The target is a GNAT family acetyltransferase from Maricaulis: MQTTSNHPAGIVLRRGERSDIAALTRVFYRAVREGAGPEYSTEQRAAWAPAPPEVEAWDKRLTPQAVFVAELDGAVIGFMSVKSDGYIDLAFVDPEHIGHGVAQLLYDRLEAHARETGMERLYSDASARARILFERQGWTVEAAQKPMIRGVELHNYRMSKALADED

The starting binder is a 117-residue nanobody (VHH): DVQLVESGGGVVQPGGSLRLSCVASGYSSSFLAMGWYRQAPGKEREKVAHITSDGEKVYADSAKGRFTISRDESKNTVYLQMNSLRPEDTAAYYCRAYNYIRRKSYWGQGTLVTVSS

Backbone model:
């Protein structure tokens, strides 16, 4: 497993805890509303994230998952979550920190965890932004999808990666 | 390069307890993730519990609340404490070690657990 690594700009990776949920909802909201602009229209972003999610709902959603958090100067700037069957549910970086390798650091930590706990593959319904990261990690697009969210058609991609032993 | 030897299997009554042990030996210069799987006759091998290289414990739903994984790093040994055993826990139990540098799993030969109905 990768050890906690020294990262540029003092980024710290750690496991997420229940006390983080409020911060995670805010990162999600900002990432969608402020950070998804090239790939998603204003109407699509509003349908996806009309308000920061309710903390109680996200506590229920994330408690059974493994959550990985990136911090800078004591503030959460990104996170990813994975279910025990290998589904990456959430992957978001604060828009003010996009382009500094935060998503890559989170992904590497998540994949290491998946391999150590015996997951045989990872899969996700990836946003257009997440697709770029996952393809760089050797994921394959299985289908382009157009889910309806609050009456608005969005687009995402079913993607997967096999986690076979590598020698 | 890594050898795993399980012990502690046996025959117990429903509601009983067993403690499985798995000793890792051979060349190792890194922290290992270790865990337990089981395979009942005619079924696929399934995860039971893991302890990651940094000490996080992860359990399958069937094991939560009844089984506890632990590690004694000084002895390179992982344990599975199995309480409140049920007939459906009858299986061969296998130890797994995972080397994150090589991205490779190593397996023991298995130890048989039988919970008589």
């Amino acid at each position: 497993m990768q050890t906690t690594s020294n990262h540029p700009a003092g980024i710290v990776l750690r496991r997420g805890e229940r006390s983080d949920i409020a911060a995670l909802t805010r990162v999600f909201y900002r990432a969608v509303r402020e950070g998804a602009g090239p790939e998603y229209s204003t109407e699509q972003r509003a349908a996806w994230a009309p308000a920061p999610p309710e903390v109680e709902a996200w506590d229920k959603r994330l408690t059974p998952q493994a959550v990985f958090v990136a911090e800078l100067d004591g503030a959460v700037i990104g996170f990813m979550s994975v279910k025990s069957d290998g589904y990456i549910d959430l992957a978001f970086v604060d828009p003010e920190h996009i382009g500094h390798g935060v998503a890559q650091l989170l992904y590497d930590r998540l994949e290491a965890h998946a391999r150590e706990t015996g997951m045989e593959r990872l899969y996700s319904d990836a946003s257009a932004r997440a697709r770029i990261l996952f393809e760089r990690q050797g994921w394959t697009v299985e289908a382009a999808q157009k889910p309806m969210i609050r009456g608005v058609e969005l687009h995402n991609y079913r993607m997967s990666k096999a986690l076979a032993d590598e020698d | 390069d890594v050898q795993l030897v399980e012990s502690g299997g046996g025959v117990v009554q429903p509601g009983g307890s067993l403690r499985l042990s798995c000793v890792a030996s051979g060349y190792s210069s890194s922290f290992l993730a270790m865990g337990w799987y089981r395979q009942a006759p005619g079924k696929e091998r399934e995860k039971v519990a893991h302890i990651t290289s940094d000490g996080e414990k992860v359990y399958a739903d069937s094991a939560k609340g009844r089984f506890t994984i632990s590690r004694d790093e000084s002895k390179n040994t992982v344990y599975l404490q199995m309480n409140s055993l049920r007939p459906e826990d009858t299986a061969a139990y296998y130890c797994r070690a995972y080397n994150y540098i090589r991205r490779k799993s190593y397996w023991g030969q298995g130890t048989l657990v039988t919970v008589s109905s």

The site centres on a target helix carrying R109, E111, A112, H113, R115, E116 and T117. Target G118 follows the helix, R15 and K161 lie on strands, and D165 and E166 sit in the acidic tail. The binder approaches mainly through CDR2 and CDR3.

Numbering runs sequentially along each chain and follows no antibody scheme. All structures and binding effects here are computed and await testing at the bench. Each mutant makes its swaps in the baseline, the best binder so far.

## Mutant 1: Y98W/R103K

In CDR3, binder Y98 rests against target R115 and E116, while binder R103 forms salt bridges with target E111 and E166. After Y98W/R103K, the binder is predicted to bind far more loosely. No reliable complex emerges. The larger ring may crowd the helix, or lysine may be a poor substitute for arginine, but these effects cannot be separated.

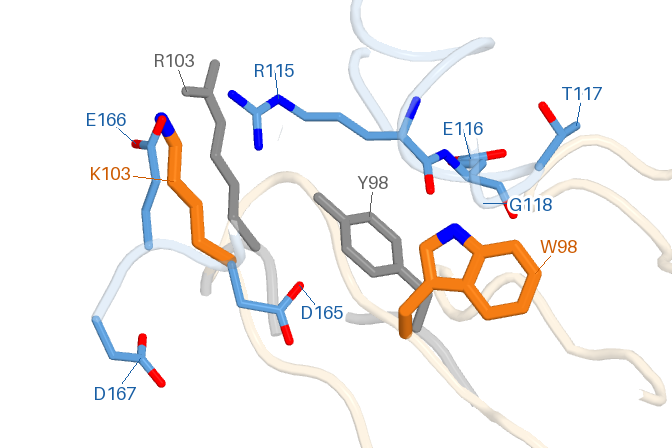
Y98W/R103K overlaid on the baseline pose near target R115, E116 and E166, with old side chains gray, new ones orange and target residues blue. Here and below, any dashes link polar atoms that lie close in one sampled model; the text follows the consensus of the predictions, so the two can differ.

## Mutant 2: Y98F

Y98F removes only the hydroxyl from the ring lying against target R115 and E116. Predicted affinity roughly matches the baseline, and the swap is not kept. Phenylalanine touches the same residues, suggesting that the hydroxyl adds little.

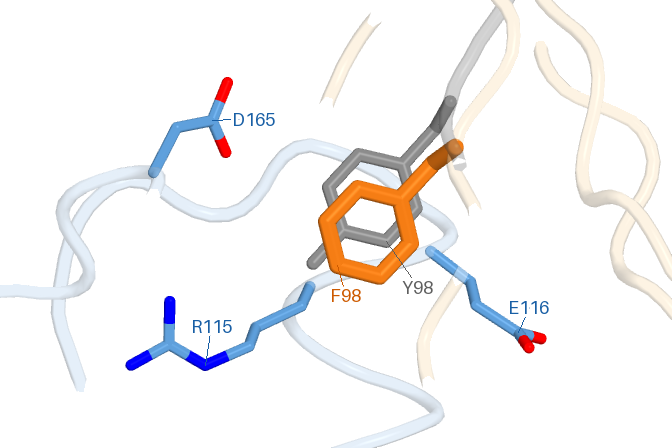
Y98F beside target R115, E116 and D165.

## Mutant 3: E56D/R102L

Binder E56 in CDR2 pairs with the positive charge of target R15, and binder R102 in CDR3 only grazes target E166. The E56D/R102L mutation is predicted to boost affinity, and both swaps enter the baseline.

Binder D56 keeps the salt bridge, L102 remains peripheral, and Y100 now meets target A112. The shorter acid may fit better, or CDR3 may settle differently. Neither swap can be credited alone.

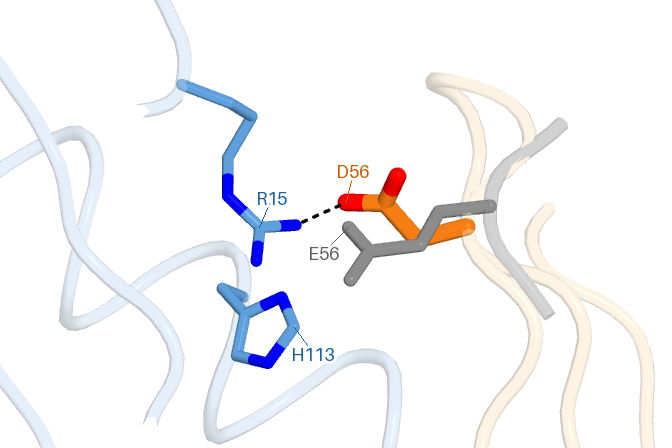
E56D beside target R15 and H113.

## Mutant 4: R96S

Binder R96 in CDR3 hydrogen bonds to the backbone of target R115 and E116. R96S yields a far looser binder in the prediction, with no dependable placement on the target. Backbone carbonyls at a helix end are natural partners for arginine, and serine is probably too short to reach them.

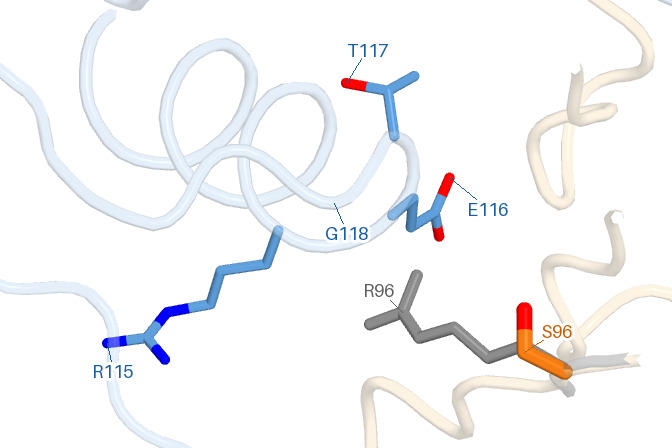
R96S overlaid on the baseline pose near target R115 through G118.

## Mutant 5: T52S/S105T

Binder T52 in CDR2 leans on target E116, and binder S105 in CDR3 hydrogen bonds to target D165 through backbone and side chain. After T52S/S105T, binding is expected to be much weaker. The bound arrangement is uncertain, so contacts cannot explain why removing one methyl group and adding another costs so much.

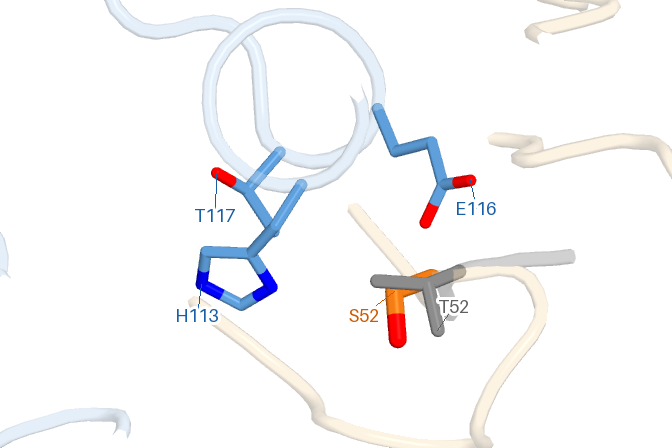
T52S beside target H113, E116 and T117.

## Mutant 6: D54S/R96I

D54S/R96I replaces a CDR2 acid paired with target R109, along with the arginine that holds the backbone of target R115 and E116. Computed affinity falls far below the baseline, and no convincing complex forms. Isoleucine's side chain cannot donate hydrogen bonds, which may be reason enough given R96S. The share due to D54S is unknown.

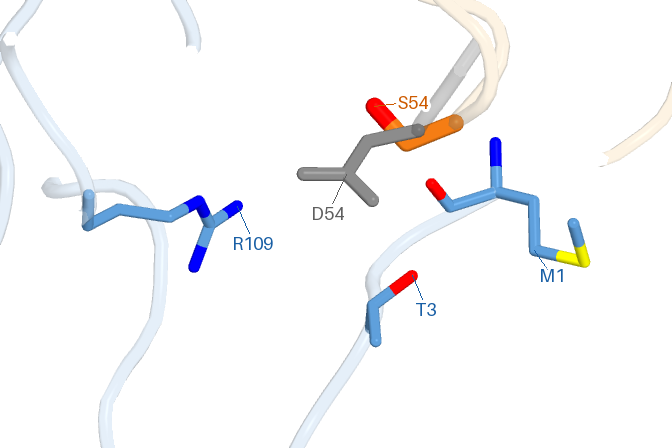
D54S overlaid on the baseline pose near target M1, T3 and R109.

## Mutant 7: D56S/S105Y

Binder D56 forms a salt bridge with target R15, while binder S105 hydrogen bonds to target D165. The D56S/S105Y mutation compromises predicted affinity.

Binder S56 offers target R15 only a hydrogen bond, though binder D54 picks up a salt bridge to it. Binder Y105 trades target D165 for a hydrogen bond to R115 and contact with E166. Binder R103 loses its packing against both of these and its backbone bond to E166. The tyrosine may be displacing it, although the lost acid could also matter.

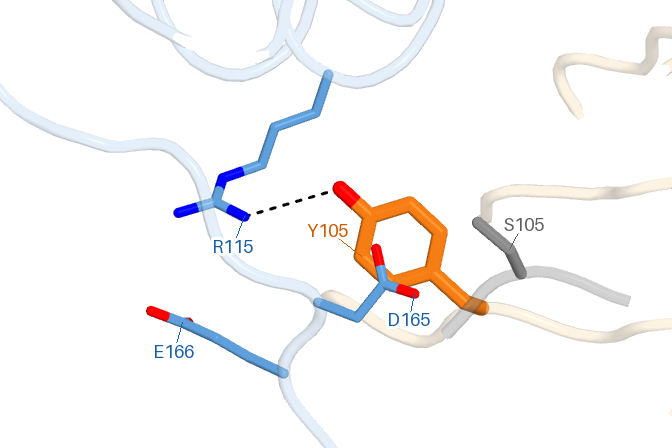
S105Y beside target R115, D165 and E166.

## Mutant 8: A33R/R103N

Binder A33 in CDR1 sits against target E116. Binder R103 pairs with target E111 and lies along R115 and E166. A33R/R103N yields a much looser binder as modelled, without a trustworthy bound structure. Arginine may not fit in alanine's space, and asparagine cannot make a salt bridge. Either could be responsible.

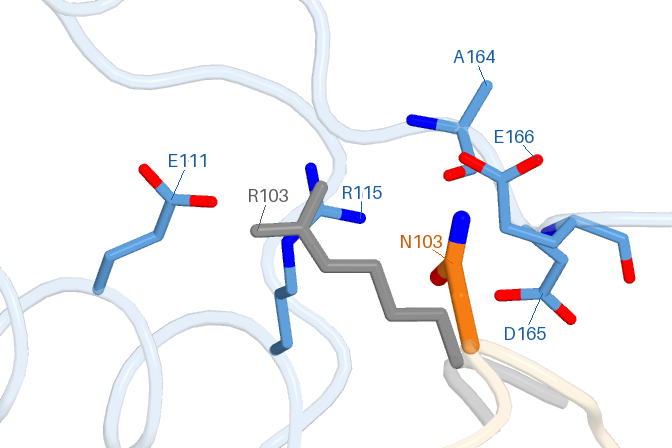
R103N overlaid on the baseline pose near target E111, R115 and E166.

## Mutant 9: D54E

Binder D54 makes a salt bridge with target R109. After D54E, which lengthens the acid by one methylene, the binder is predicted to bind tighter and becomes the baseline. E54 now rests against target R109 without the salt bridge. The longer chain may pack more comfortably, but the contacts do not clearly explain the gain.

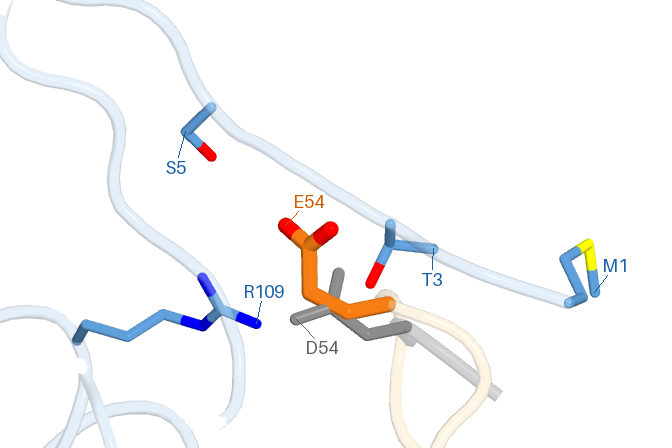
D54E beside target M1, T3, S5 and R109.

## Mutant 10: E54Y/Y98F

E54Y/Y98F changes the acid touching target R109 and the ring touching target R115 and E116. Predicted affinity drops steeply relative to the baseline, and the binder has no well-defined position. Y98F alone is neutral in the starting binder, so suspicion falls on E54Y, which adds bulk and removes a negative charge beside an arginine.

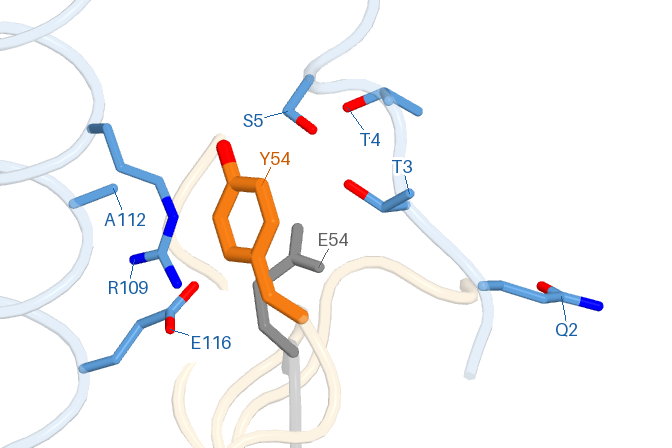
E54Y beside target T3, R109, A112 and E116.

## Mutant 11: Y100N

Binder Y100 in CDR3 lies against target A112 and R115. The Y100N mutation boosts computed affinity and is carried forward.

Asparagine hydrogen bonds to the backbone of target A112 and to E116, and fits against both. A small amide seems to suit these polar groups better than a large ring does. Binder R103 also comes near the like-charged target K161, evidently without cancelling the gain.

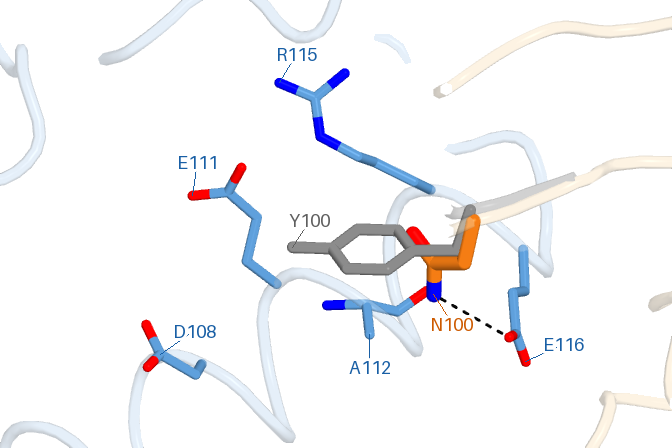
Y100N beside target A112, R115 and E116.

## Mutant 12: T52Y/Y98R

Binder T52 and Y98 both touch target E116, and Y98 also touches target R115. T52Y/Y98R is expected to yield a far looser binder. No credible docking remains to inspect. Tyrosine may overfill position 52, while arginine at 98 may be repelled by target R115.

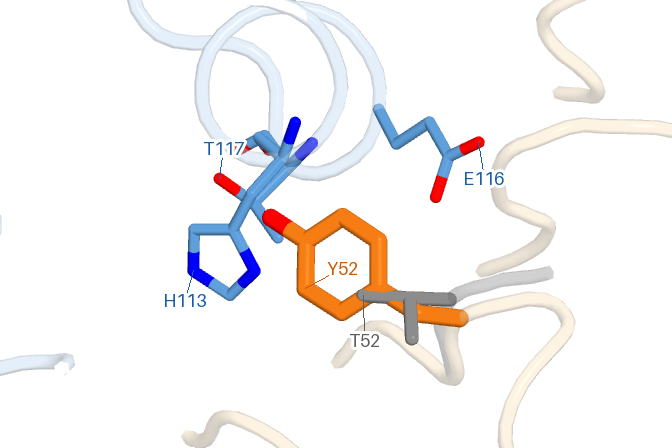
T52Y overlaid on the baseline pose near target H113, E116 and T117.

## Mutant 13: Y98N

The ring of binder Y98 spans target R115 and E116. After Y98N, the binder is predicted to bind more loosely. Asparagine keeps contact with E116 only, and binder N100 loses its bond to the backbone of target A112. Binder framework residue K47 gains a bond to the backbone of target T117, apparently too little to compensate. The ring may both cover the helix and steady CDR3.

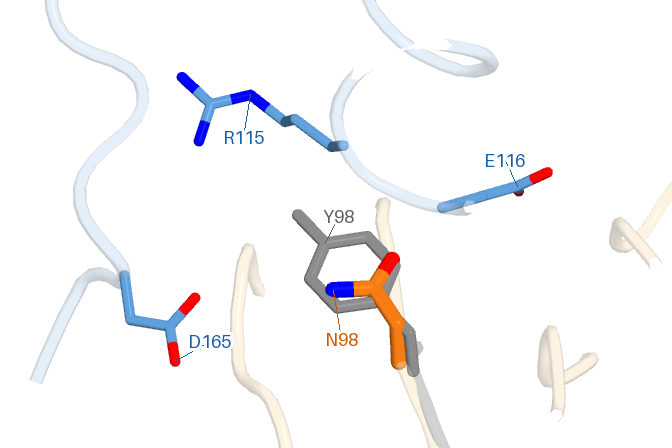
Y98N beside target R115, E116 and D165.

## Mutant 14: Y98E

Y98E puts an acid in place of the same ring over target R115 and E116. Modelled affinity is greatly decreased relative to the baseline, and the binder cannot be placed reliably. Beyond losing aromatic packing, glutamate may repel target E116 and D165, which would explain why it fares worse than neutral asparagine.

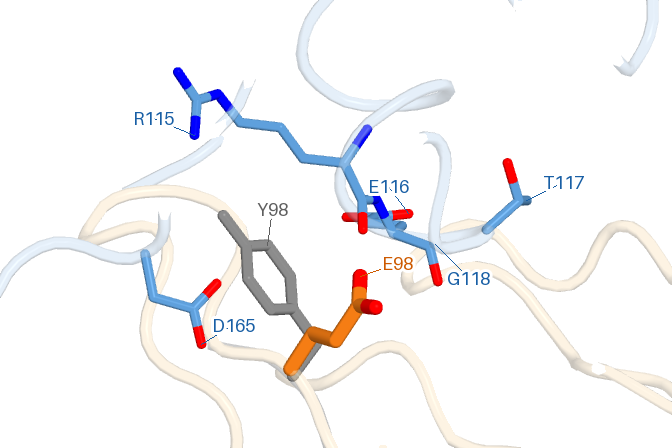
Y98E overlaid on the baseline pose near target R115, E116 and D165.

## Mutant 15: R96T

Binder R96 still bonds to the backbone of target R115 and E116. The R96T mutation is predicted to compromise affinity.

Threonine makes no lasting target contact, and binder E54 leaves target R109, although binder K47 gains bonds to the backbone of target T117 and G118. Like serine, threonine probably lacks the reach. The contacts do not establish why this loss is milder, and the baseline has changed in between.

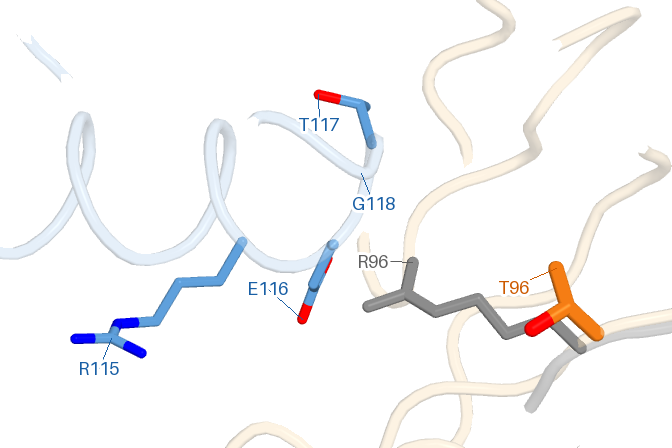
R96T beside target R115 through G118.

## Mutant 16: H50R/Y98R

Binder H50 in CDR2 rests on target T117, and binder Y98 on target R115 and E116. H50R/Y98R yields a binder predicted to be far looser, with no clear binding mode. Both mutants containing Y98R fare badly, consistent with a preference for the ring, but neither isolates that swap.

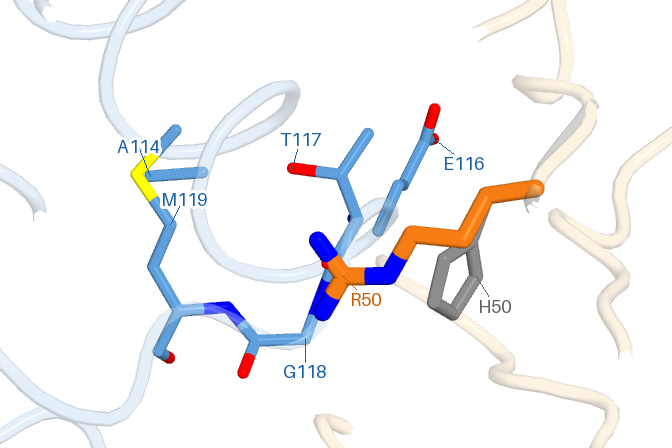
H50R overlaid on the baseline pose near target E116, T117 and M119.

## Mutant 17: I101M

Binder I101 in CDR3 has no persistent contact with the target. After I101M, the binder is expected to bind about as before, and the baseline keeps isoleucine. Methionine is just as unengaged, which probably accounts for the tolerance. Binder R103 no longer sits near target K161, with no evident benefit.

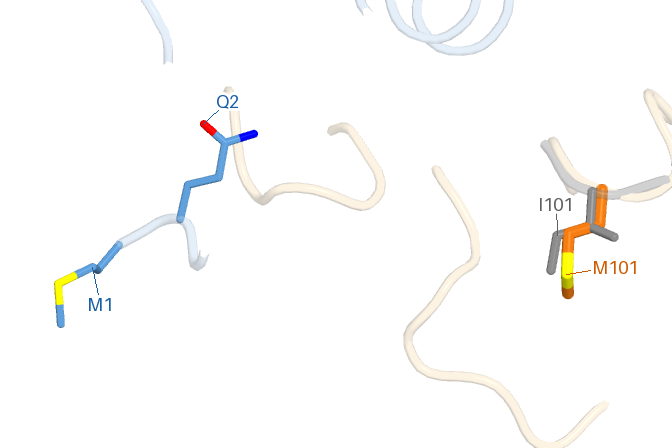
I101M with target M1 and Q2.

## Mutant 18: Y98L/L102V

Y98L/L102V replaces the ring on target R115 and E116 and shortens a side chain that just brushes target E166. Predicted affinity is far below the baseline.

Both new residues keep those contacts, but binder R96 loses its bond to the backbone of target E116. Binder E54 and D56 also stop packing against target R109 and R15, respectively. Leucine may seat the binder differently from a flat ring, though L102V could contribute.

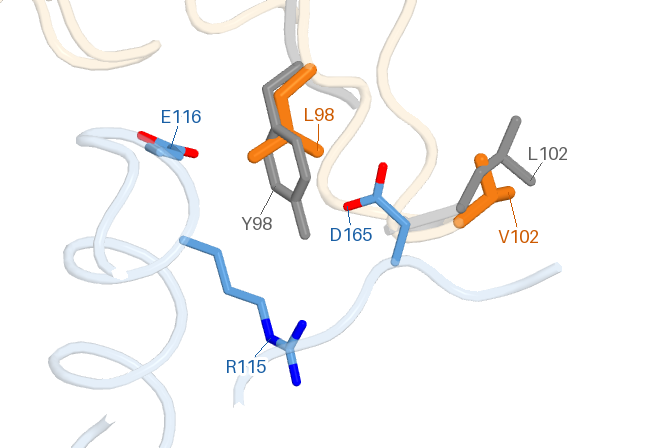
Y98L/L102V beside target R115, E116 and D165.

## Final design

The best design is mutant 11, carrying D54E/E56D/Y100N/R102L: DVQLVESGGGVVQPGGSLRLSCVASGYSSSFLAMGWYRQAPGKEREKVAHITSEGDKVYADSAKGRFTISRDESKNTVYLQMNSLRPEDTAAYYCRAYNNILRKSYWGQGTLVTVSS

It is predicted to bind far better than the starting binder, and its interface is modelled with confidence.

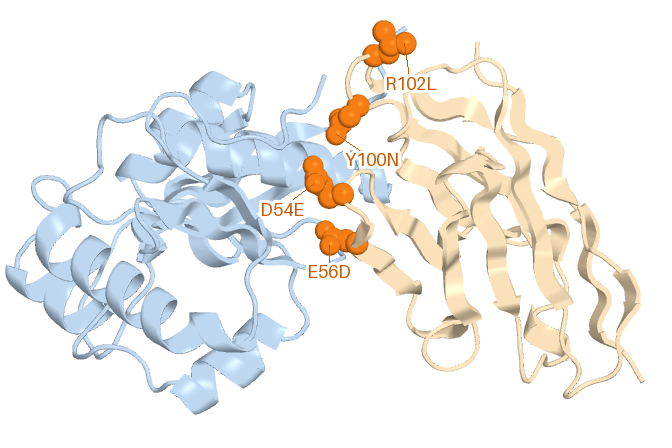
The whole final complex, with the target pale blue, the binder pale orange and side chains that differ from the start as orange spheres.

## What the target wants

The predictions favor a binder that surrounds the helix end at target R115 and E116. Single swaps support arginine at binder position 96 to reach the backbone, a tyrosine or phenylalanine ring at 98 to cover both residues, and asparagine at 100 to hydrogen bond with target A112 and E116. Binder A33, T52 and S53 also meet target E116, while binder H50 and V58 cover target T117.

Around this core, the favored design places binder E54 against target R109, binder D56 against target R15, binder R103 against target E111 and E166, and binder S105 against target D165. Glutamate is predicted to outperform aspartate at 54, while the evidence for the other three comes from paired swaps. Binder positions 101 and 102 contribute little direct contact.

The predictions argue against short side chains at 96 and against a small polar or acidic residue at 98. More tentatively, since the swaps come in pairs, they disfavor added bulk at 33, 50, 52, 98 and 105, tyrosine at 54, arginine or leucine at 98, and replacing R103.